# A minibinder against McrC

The binder covered a patch of McrC made of a long loop, carrying both hydrophobic and acidic side chains, and the helices beside it. The target was the *Acinetobacter* McrC specificity protein of a 5-methylcytosine-specific restriction system. All structures and binding outcomes here were computed, not measured.

Target sequence: MLDIHYYYITKYGIPIRNIWLLILYASETYTASEDKFLGVEENPEDLYSLVLELLCDQFDKTISKGLSSNYVHRNENLTRVRGSINFLTTESKMLMQRGKVNCSYDELTLDIPRYQYVLMTFRNALFLKGVDQFKGRLLQNIDTLQGLGVKNVSLRTYDIHSDRFGHFDYAEKGLIQTCQLLNELQIPAMHKGNYLLQDLAEMSEEWLRKLFEKAIYGFYLNNLPVTLWNVSHNKKLQWKFEPDSIAPDMMPQMEADIILKNKQTEKITIIDTKFNKILVRNRFGNKKYRNSYIYQIYAYLRSQEENGYPVFQRGVLLHPSVGDQIADKVNIQGYSLEFQTVDLTATAKEIKARLMELA

Starting binder, 75 residues: MKRKIVYLKSEGKLYKMSKKNFDAIVLALKAKEENYKFDKENSDGEDYEYYEEKLKKIRKQKRFVENADIEIVEE

Predicted structure:
Amino acid sequence: MLDIHYYYITKYGIPIRNIWLLILYASETYTASEDKFLGVEENPEDLYSLVLELLCDQFDKTISKGLSSNYVHRNENLTRVRGSINFLTTESKMLMQRGKVNCSYDELTLDIPRYQYVLMTFRNALFLKGVDQFKGRLLQNIDTLQGLGVKNVSLRTYDIHSDRFGHFDYAEKGLIQTCQLLNELQIPAMHKGNYLLQDLAEMSEEWLRKLFEKAIYGFYLNNLPVTLWNVSHNKKLQWKFEPDSIAPDMMPQMEADIILKNKQTEKITIIDTKFNKILVRNRFGNKKYRNSYIYQIYAYLRSQEENGYPVFQRGVLLHPSVGDQIADKVNIQGYSLEFQTVDLTATAKEIKARLMELA
Amino acid sequence: MKRKIVYLKSEGKLYKMSKKNFDAIVLALKAKEENYKFDKENSDGEDYEYYEEKLKKIRKQKRFVENADIEIVEE
């Protein structure tokens, strides 16, 4: 049995299991789920079970709503004409001597690349160790898809970026993203040394930065009760001009990565996430931060004042760390400006506790 | 209630904002330029190109403000 704690550490010093945790937090399924994933951190070695429970639940919901049919172009040798005949192919392969013609046609079917991907995901999941409680559900889901005519096709034949999700099947995008997450987890578990090739070891700093931002947003969206909190992501803040003026396109954009509003205290926090190559030791020595990062957030907060009063009271620069934890705070003209870290070498339970403390 | 209004004229257009907001914009321009420059110098590959493009854009915006005719009026 592979122990997830034996996964290699990334070149950034982050254990790979915590990269998977960030991927889960960033997933649309985690962010869209009601209380299903509260407490996921209590059993961090059980990440396969968590992803499988999520996947099976999403599939159950998808089946109950009905699958999406699509036209698939076919080119086949048939005993009767369907669609158009490829006369050159029919003649060159001597198909008519065997009572066949090569035909091109479109078929409305459930055997489409999207569902082929789901089927193969379930089949590969049967070989995961430590998830025996899901084998019955996996076999039932496989039987369901095969009974609907979905064929076995390699996972490499599907590209989510080429797929189109409309209004009626948009929820299936979450199912596919969970399949993708499980397949990436399965790949490390199935290879010597716990890692495939390049995908996680070669992750760009930009990809990890975007992942960290999405993960922090998804974590708070799932863990802060909507009755008490409002959580926003990628909100564009507007510079305030006089009512009789225009706003020039040449002004700098102000985009808040994450905004947390406590509905009871009315305290509003802007969180700006950072993930760069300064991930070693305590990162920021005695100063712990760059003044210009603080001044950028301060400018954003001050620009949003209404009638001389702060609308946003708190700004946080949130940076991942490896090993140590930093929590520095300064007050500038009534604003709380903080430089905080989240130790991504910690357990999932410790990461959750830290993030909840930061809110 | 003594507030100051900034009139910024550029390319035949007039922009009107409070002094507080103008100062916040100037501070943001300075801070963002320093931040993108630092991030660029501490990155490589795709991240270097990302920060280089951001730096070019913020410098254009900074020059727009620096080259504009600015008048400050008490209201």
């Amino acid at each position: 049995m592979l122990d997830i704690h034996y996964y290699y550490i990334t070149k950034y010093g982050i254990p790979i299991r915590n990269i998977w945790l960030l991927i889960l937090y960033a997933s649309e399924t985690y962010t869209a789920s009601e209380d299903k994933f509260l407490g996921v951190e209590e059993n961090p070695e059980d990440l396969y079970s968590l992803v499988l429970e999520l996947l099976c639940d999403q599939f159950d919901k998808t089946i109950s709503k009905g699958l999406s049919s699509n036209y698939v172009h076919r080119n086949e040798n048939l005993t009767r004409v369907r669609g158009s005949i490829n006369f050159l192919t029919t003649e060159s392969k001597m198909l008519m001597q065997r009572g066949k013609v090569n035909c091109s046609y479109d078929e409305l079917t459930l055997d489409i690349p999207r569902y082929q991907y789901v089927l193969m995901t379930f089949r590969n999941a049967l070989f995961l160790k430590g998830v025996d409680q899901f084998k019955g559900r996996l076999l039932q889901n496989i039987d369901t898809l095969q009974g609907l005519g979905v064929k076995n096709v390699s996972l490499r034949t599907y590209d989510i970026h080429s797929d189109r999700f409309g209004h009626f099947d948009y929820a299936e995008k979450g199912l596919i993203q969970t399949c993708q997450l499980l397949n990436e987890l399965q790949i490390p578990a199935m290879h010597k040394g716990n890692y495939l090739l390049q995908d996680l070891a070669e992750m760009s700093e930009e990809w990890l930065r975007k992942l960290f931002e999405k993960a922090i947003y998804g974590f708070y969206l799932n863990n802060l009760p909507v009755t008490l909190w409002n959580v926003s992501h990628n909100k564009k803040l507007q510079w305030k001009f006089e009512p009789d003026s225009i706003a020039p396109d040449m002004m700098p954009q102000m985009e808040a990565d994450i905004i947390l509003k406590n509905k009871q205290t009315e305290k509003i926090t802007i969180i700006d996430t950072k993930f760069n190559k300064i991930l070693v030791r305590n990162r920021f020595g005695n100063k712990k931060y760059r003044n210009s990062y603080i001044y950028q957030i301060y400018a954003y907060l001050r620009s949003q004042e209404e009638n001389g009063y702060p609308v946003f009271q708190r700004g946080v620069l949130l940076h991942p760390s490896v090993g140590d934890q930093i929590a520095d705070k300064v007050n500038i003209q009534g604003y709380s400006l903080e430089f905080q870290t989240v130790d991504l070498t910690a357990t999932a339970k410790e990461i959750k506790a830290r993030l909840m403390e930061l809110a | 209630m003594k507030r100051k209004i900034v009139y910024l004229k550029s390319e035949g257009k007039l922009y009107k904002m409070s002094k507080k907001n103008f100062d916040a914009i100037v501070l943001a321009l300075k801070a963002k330029e320093e931040n993108y420059k630092f991030d660029k110098e501490n990155s490589d590959g795709e991240d270097y190109e990302y920060y280089e493009e951001k730096l070019k854009k913020i410098r254009k915006q900074k020059r727009f403000v620096e080259n504009a005719d600015i008048e400050i009026v008490e209201e």

Each step made substitutions in the template, the best design up to that point, and was judged against it.

## Glu34Tyr

Binder Glu34, in helix 1, rested against target Ser292. Tyrosine rendered the binder far less sticky in the prediction, and the template stayed. No reliable pose emerged, so the cause was uncertain, though a bulky ring may have fitted poorly beside the serine.

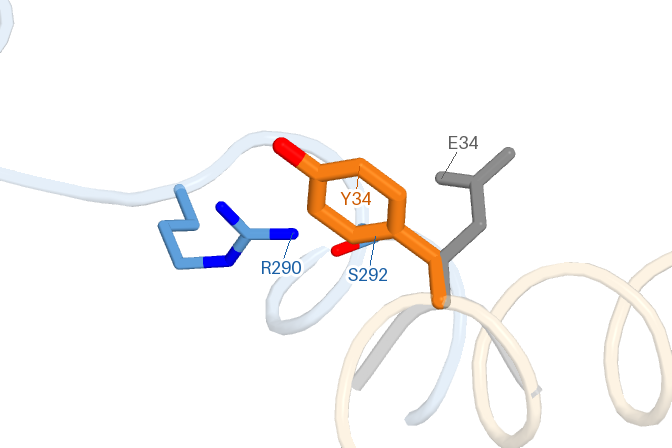
Glu34Tyr laid onto the earlier pose near target Arg290 and Ser292, with the old side chain gray, the new one orange and target residues blue. Throughout, dashed lines are the polar contacts of just the one model drawn; the text follows the consensus of the predictions, so the two can differ.

## Lys16Arg + Asp47Glu

Binder Lys16, in strand 2, paired its backbone with target Glu242, formed a salt bridge with Asp244 and hydrogen-bonded to Ser245. Binder Asp47, in helix 2, lay against target Glu205, a like charge, and bonded to the backbone of Glu206.

In the presence of both substitutions, predicted binding appeared greatly diminished, and neither was kept. The complex could not be modelled with confidence. Both charges had been preserved, so side-chain length or shape may have mattered at either site.

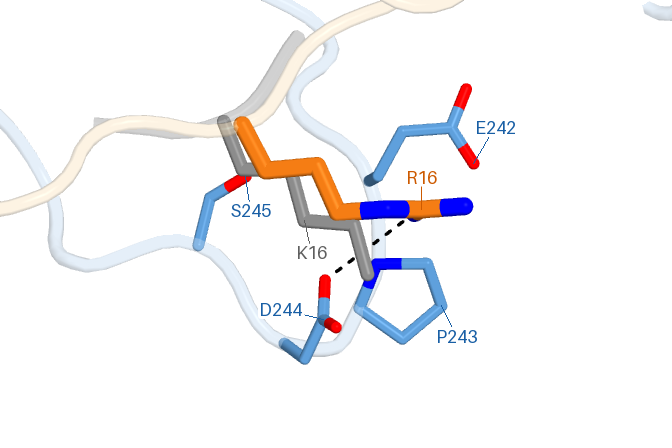
Lys16Arg beside target Glu242, Pro243, Asp244 and Ser245.

## Lys16Met + Ala31Val

Binder Lys16 supplied the salt bridge to target Asp244, while Ala31, in helix 1, sat against target Tyr295 and Gln296. Introduced together, the substitutions gave a severely compromised predicted affinity and were dropped. There was no dependable pose to inspect. Methionine cannot form a salt bridge, and branched valine may have crowded the interface or weakened the helix.

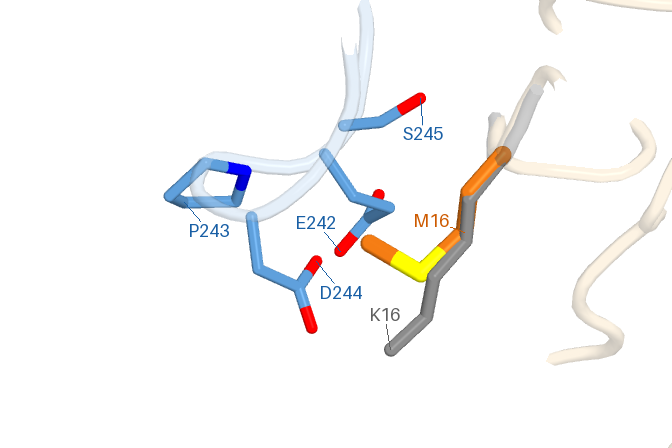
Lys16Met laid onto the earlier pose beside target Glu242, Pro243, Asp244 and Ser245.

## Ala28Leu + Gln61Trp

Binder Ala28, in helix 1, touched target Trp239. Binder Gln61, in helix 2, lay against target Met250 and Pro252 and hydrogen-bonded to the Met251 backbone. The pair made the binder much less sticky in the model and was discarded. Its placement was uncertain. Either larger side chain could have caused crowding, and tryptophan may have forfeited the glutamine's hydrogen bond.

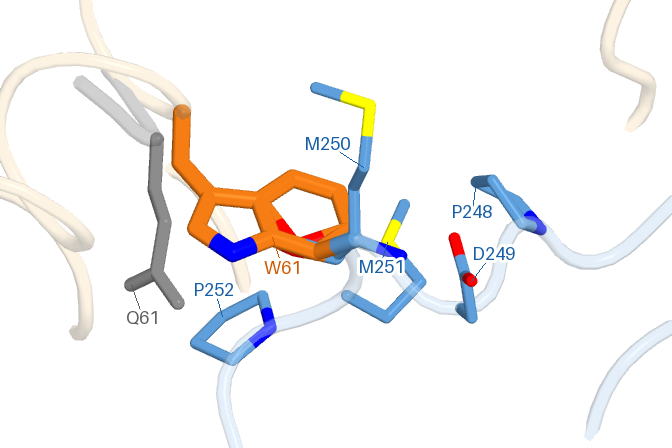
Gln61Trp beside target Pro248, Asp249, Met250, Met251 and Pro252.

## Lys32Leu

Binder Lys32, in helix 1, lay against target Pro252 and Gln296 and hydrogen-bonded to Tyr300 and the Gln253 backbone. With leucine there, predicted binding appeared enhanced, and this variant became the template.

Leu32 kept only the Gln296 contact. Elsewhere, the backbone pairing of binder Lys16 moved from target Glu242 to Ile246, and the salt bridge of binder Arg3 moved from Glu242 to Asp244. Burying a charge is costly, so a neutral, helix-friendly residue may have been worth more than the lysine's hydrogen bonds.

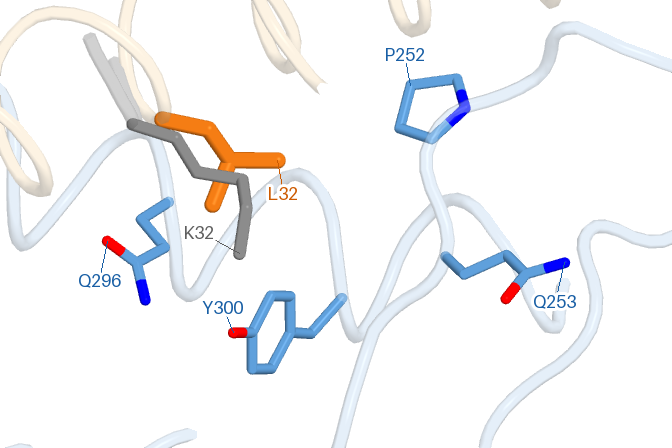
Lys32Leu among target Pro252, Gln253, Gln296 and Tyr300.

## Tyr15Val + Lys57Met

Binder Tyr15, in strand 2, covered target Ile246, Ala247 and Pro248, while Lys57, in helix 2, had no lasting target contact. These substitutions sharply compromised the computed affinity and were not retained.

Val15 touched target Phe241 and Met251 instead, Met57 remained out of contact, and binder Lys16 lost its pairing with Ile246. Losing the broad ring probably changed how the strand met the loop, although an effect of Met57 could not be excluded.

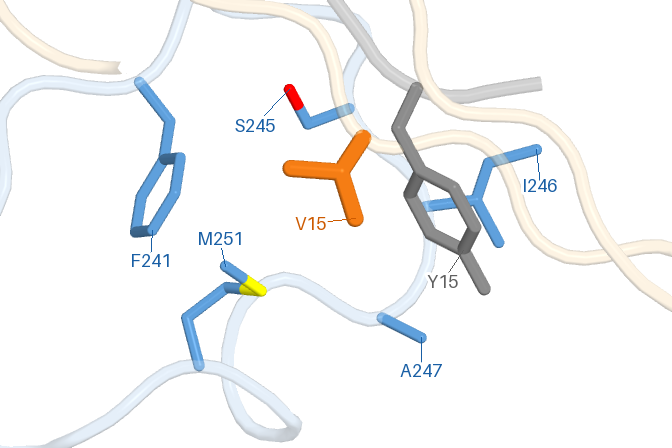
Tyr15Val, with the old binder laid onto the new pose, near target Phe241, Ser245, Ile246, Ala247 and Met251.

## Leu14Gly + Asp39Glu

Binder Leu14, in strand 2, grazed target Ile246. Binder Asp39, in helix 1, formed a salt bridge with target Lys274 and hydrogen bonds with Asn276 and Tyr293. The pair left the binder far less sticky by prediction and was rejected. No trustworthy pose was found. Glycine may have loosened the strand, or the longer glutamate may have fitted its surroundings badly.

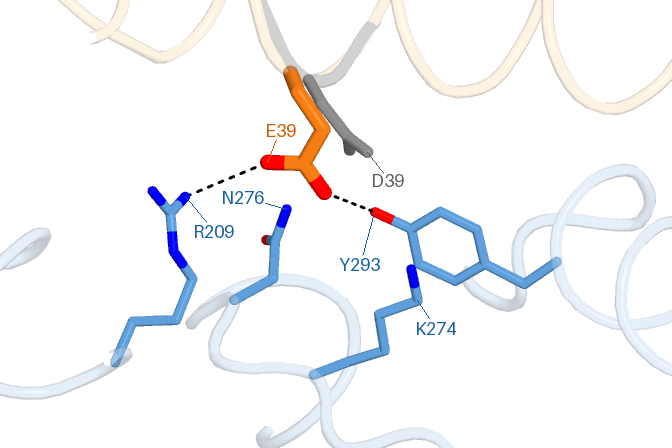
Asp39Glu near target Arg209, Lys274, Asn276 and Tyr293.

## Leu14Ala + Leu32Pro

Binder Leu14 only brushed target Ile246, and Leu32 rested on target Gln296. In the presence of these substitutions, modelled binding appeared much diminished, so the template was unchanged. The binder again lacked a convincing placement. Proline removes a backbone hydrogen-bond donor and could have distorted helix 1, while trimming Leu14 could have weakened the binder's own fold.

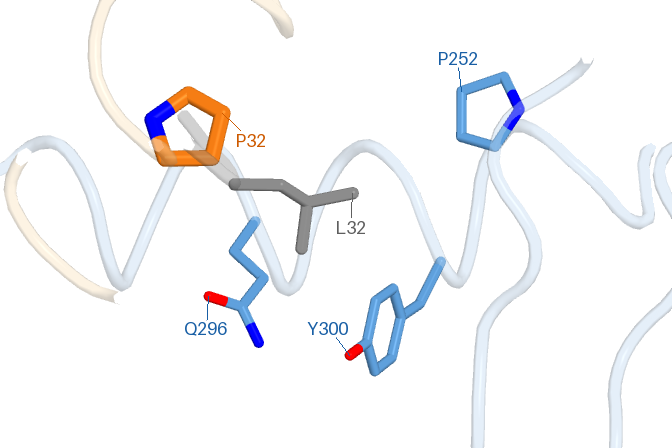
Leu32Pro laid onto the earlier pose near target Pro252, Gln296 and Tyr300.

## Asn21Ile + Ala28Leu

Binder Asn21, in helix 1, touched target Phe241 and hydrogen-bonded to Glu242 and Arg302. Binder Ala28 reached only target Trp239. Introduced into the binder, the pair gave an improved predicted affinity, and both substitutions were carried forward.

Ile21 lay against target Trp239 and Ser303. Leu28 filled a pocket lined by target Trp239, Pro252, Met254, Gln296, Ala299 and Tyr300, although binder Lys16 lost its pairing with Ile246. Burying more nonpolar surface plausibly explained the gain, but the two contributions could not be separated. The result also cast suspicion on Gln61Trp in the earlier Ala28Leu pair, albeit on a different template.

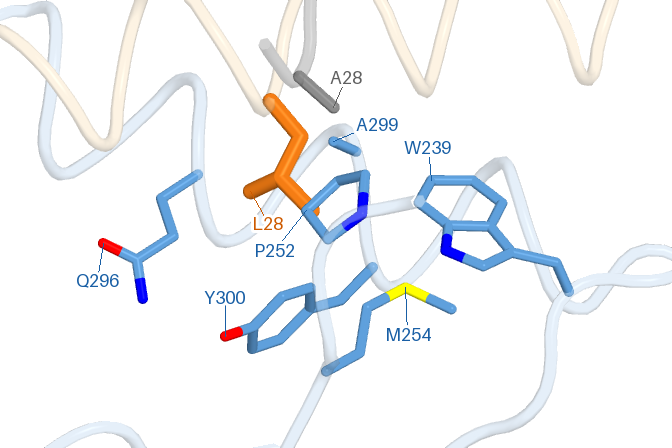
Ala28Leu among target Trp239, Pro252, Met254, Gln296, Ala299 and Tyr300.

## Leu8Pro + Ala24Tyr

Binder Leu8, in strand 1, made slight contact with target Met251, and Ala24, in helix 1, touched target Trp239. The substitutions rendered the binder less sticky in the model and were dropped.

Pro8 had no persistent target contact. Tyr24 lay against target Trp239, Arg302 and Ser303 and hydrogen-bonded to Arg302, but salt bridges from binder Arg3 to target Glu242 and binder Lys13 to target Asp249 disappeared. Proline may have disturbed the sheet enough to hide any benefit from the tyrosine.

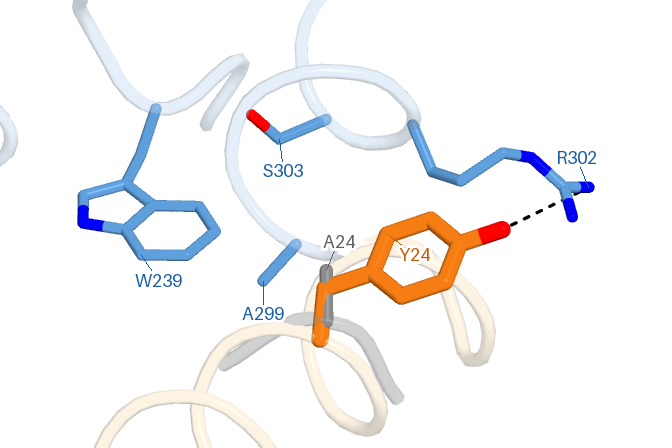
Ala24Tyr beside target Trp239, Ala299, Arg302 and Ser303.

## Ile21Trp + Leu28Gln

Binder Ile21 sat against target Trp239 and Ser303, and Leu28 occupied the neighboring pocket. With both replaced, predicted binding appeared drastically diminished, and the template stayed. The pose could not be trusted. A polar amide probably suited the largely hydrophobic pocket poorly, and tryptophan may have been too large at position 21.

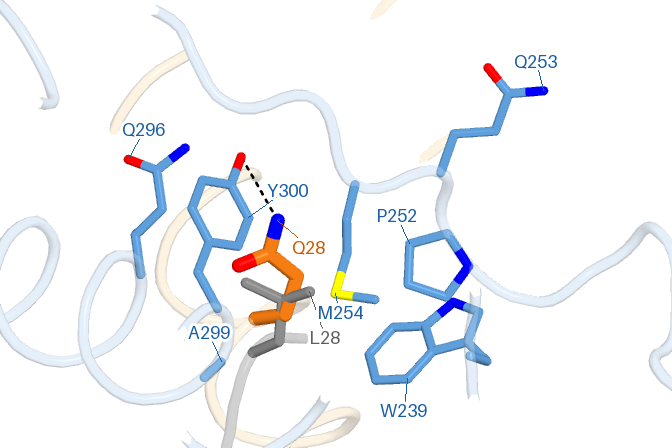
Leu28Gln among target Trp239, Pro252, Gln253, Met254, Gln296, Ala299 and Tyr300.

## Ala24Leu + Asp39Phe

Binder Ala24 touched target Trp239, and Asp39 now hydrogen-bonded to target Asn276 and Tyr293. Together the substitutions improved the computed affinity, giving a new template.

Leu24 spanned target Trp239, Arg302 and Ser303, and Phe39 rested on Tyr293. Binder Lys16 regained its backbone pairing with target Ile246, while binder Tyr15 left Phe241 and Met251. Added nonpolar contact at either site may have helped. Leu24 reached the same residues as Tyr24 had, consistent with proline being the liability in that earlier pair.

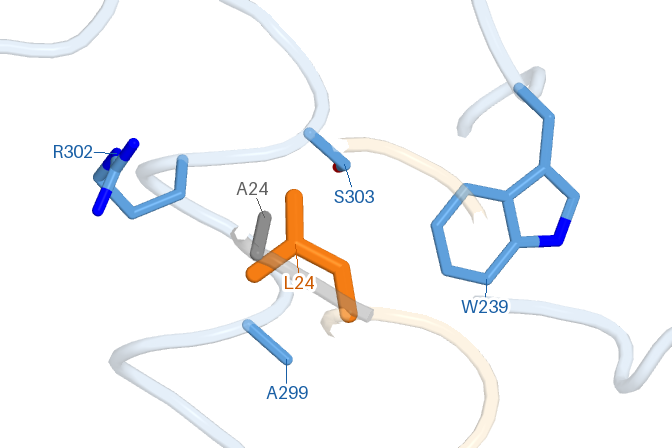
Ala24Leu beside target Trp239, Ala299, Arg302 and Ser303.

## Tyr15Met + Leu27Val

Binder Tyr15 covered target Ile246, Ala247 and Pro248, and Leu27, in helix 1, touched target Tyr295. The pair was predicted to make the binder less sticky and was not kept.

Val27 still met Tyr295, but Met15 lay against target Met251 instead. Binder Met17 and Phe64 lost target Pro248, and binder Tyr51 lost its bond to target Arg209. As with Val15, removing the ring seemed to unsettle packing along the loop, though Val27 may also have weakened the helix.

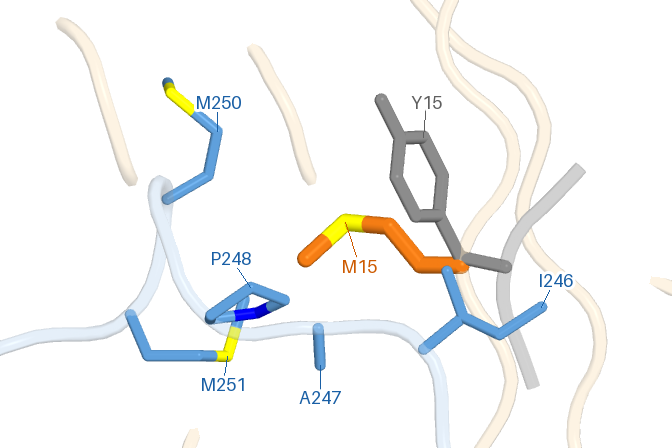
Tyr15Met near target Ile246, Ala247, Pro248, Met250 and Met251.

## Tyr51Ile

Binder Tyr51, in helix 2, hydrogen-bonded to target Arg209. In the presence of isoleucine, modelled binding appeared greatly diminished, and the tyrosine was retained.

Ile51 made no stable target contact, and the binder shifted, losing the Arg3 salt bridge to target Asp244 and the Tyr15 contacts with target Ile246 and Ala247. The tyrosine's reach and hydroxyl may have helped orient the whole binder.

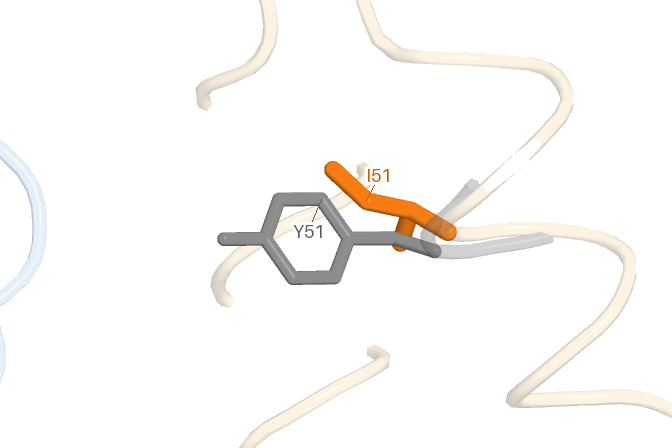
Tyr51Ile, with the old binder laid onto the new pose and no target residue near enough to be drawn.

## Ile25Val + Leu28Ala

Binder Ile25, in helix 1, touched target Trp239, Phe241, Met251 and Pro252, next to the pocket holding Leu28. Introduced together, the substitutions compromised the predicted affinity and were discarded.

Val25 lost Phe241, and Ala28 kept only Trp239. The vacated pocket was the likelier cause, although the shorter Val25 may have contributed.

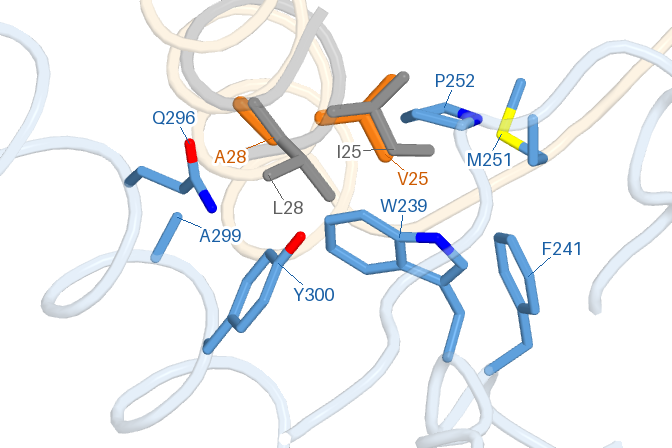
Leu28Ala and Ile25Val among target Trp239, Phe241, Met251, Pro252, Gln296, Ala299 and Tyr300.

## Phe39Leu + Lys60Asn

Binder Phe39 rested on target Tyr293, and Lys60, in helix 2, on target Met250. The pair left the binder about as sticky as before in the prediction, and the template stayed.

Leu39 merely grazed target Arg209, Asn60 only brushed Met250, and binder Phe64 lost its Met250 contact. These contacts therefore seemed dispensable, hinting that Leu24 or the removal of Asp39 had mattered more than the phenylalanine ring.

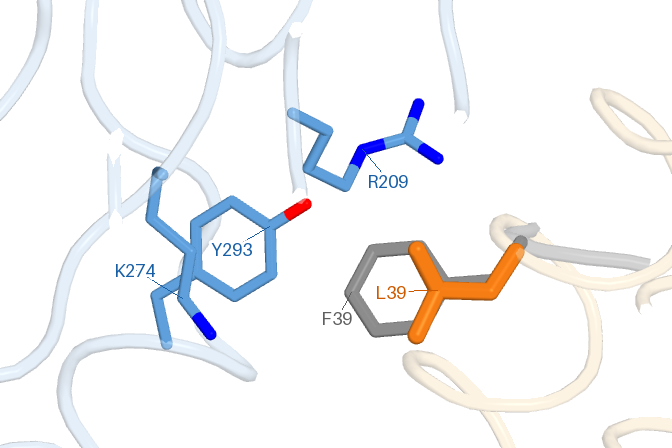
Phe39Leu near target Arg209, Lys274 and Tyr293.

## The best design

The best design carried Asn21Ile + Ala24Leu + Ala28Leu + Lys32Leu + Asp39Phe, all in helix 1. It was predicted to bind far better than the starting binder, with a confidently modelled interface.

Final sequence: MKRKIVYLKSEGKLYKMSKKIFDLIVLLLKALEENYKFFKENSDGEDYEYYEEKLKKIRKQKRFVENADIEIVEE

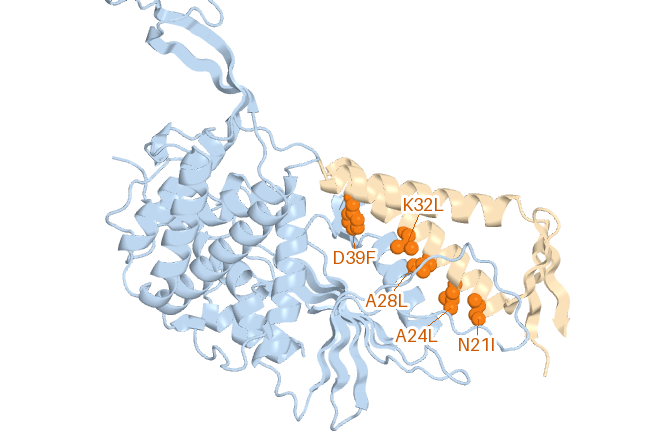
The whole final complex, with the target pale blue, the binder pale orange and side chains that differ from the start as orange spheres.

## What McrC wanted from a binder

The predictions favored an aliphatic face on binder helix 1. Leu28 filled the pocket between target Trp239, Pro252 and Tyr300, while Ile21, Leu24 and Ile25 covered the surface around target Trp239 and Phe241. At binder position 32, leucine beat lysine despite giving up hydrogen bonds. Position 39 accepted either phenylalanine or leucine.

Around that core, the predictions favored keeping binder Tyr15 against target Ile246 to Pro248, Lys16 beside target Asp244, Gln61 bonded to the target Met251 backbone, and Tyr51 reaching target Arg209. Binder Asn35 also bonded to target Ser292 and Gln296 but was never varied.

The clearest substitutions to avoid were Glu34Tyr and Tyr51Ile, each tested alone. Evidence from pairs also argued against a small or polar residue at binder position 28, tryptophan at 21 or 61, valine at 31, shrinking Leu14, and proline within a helix or strand.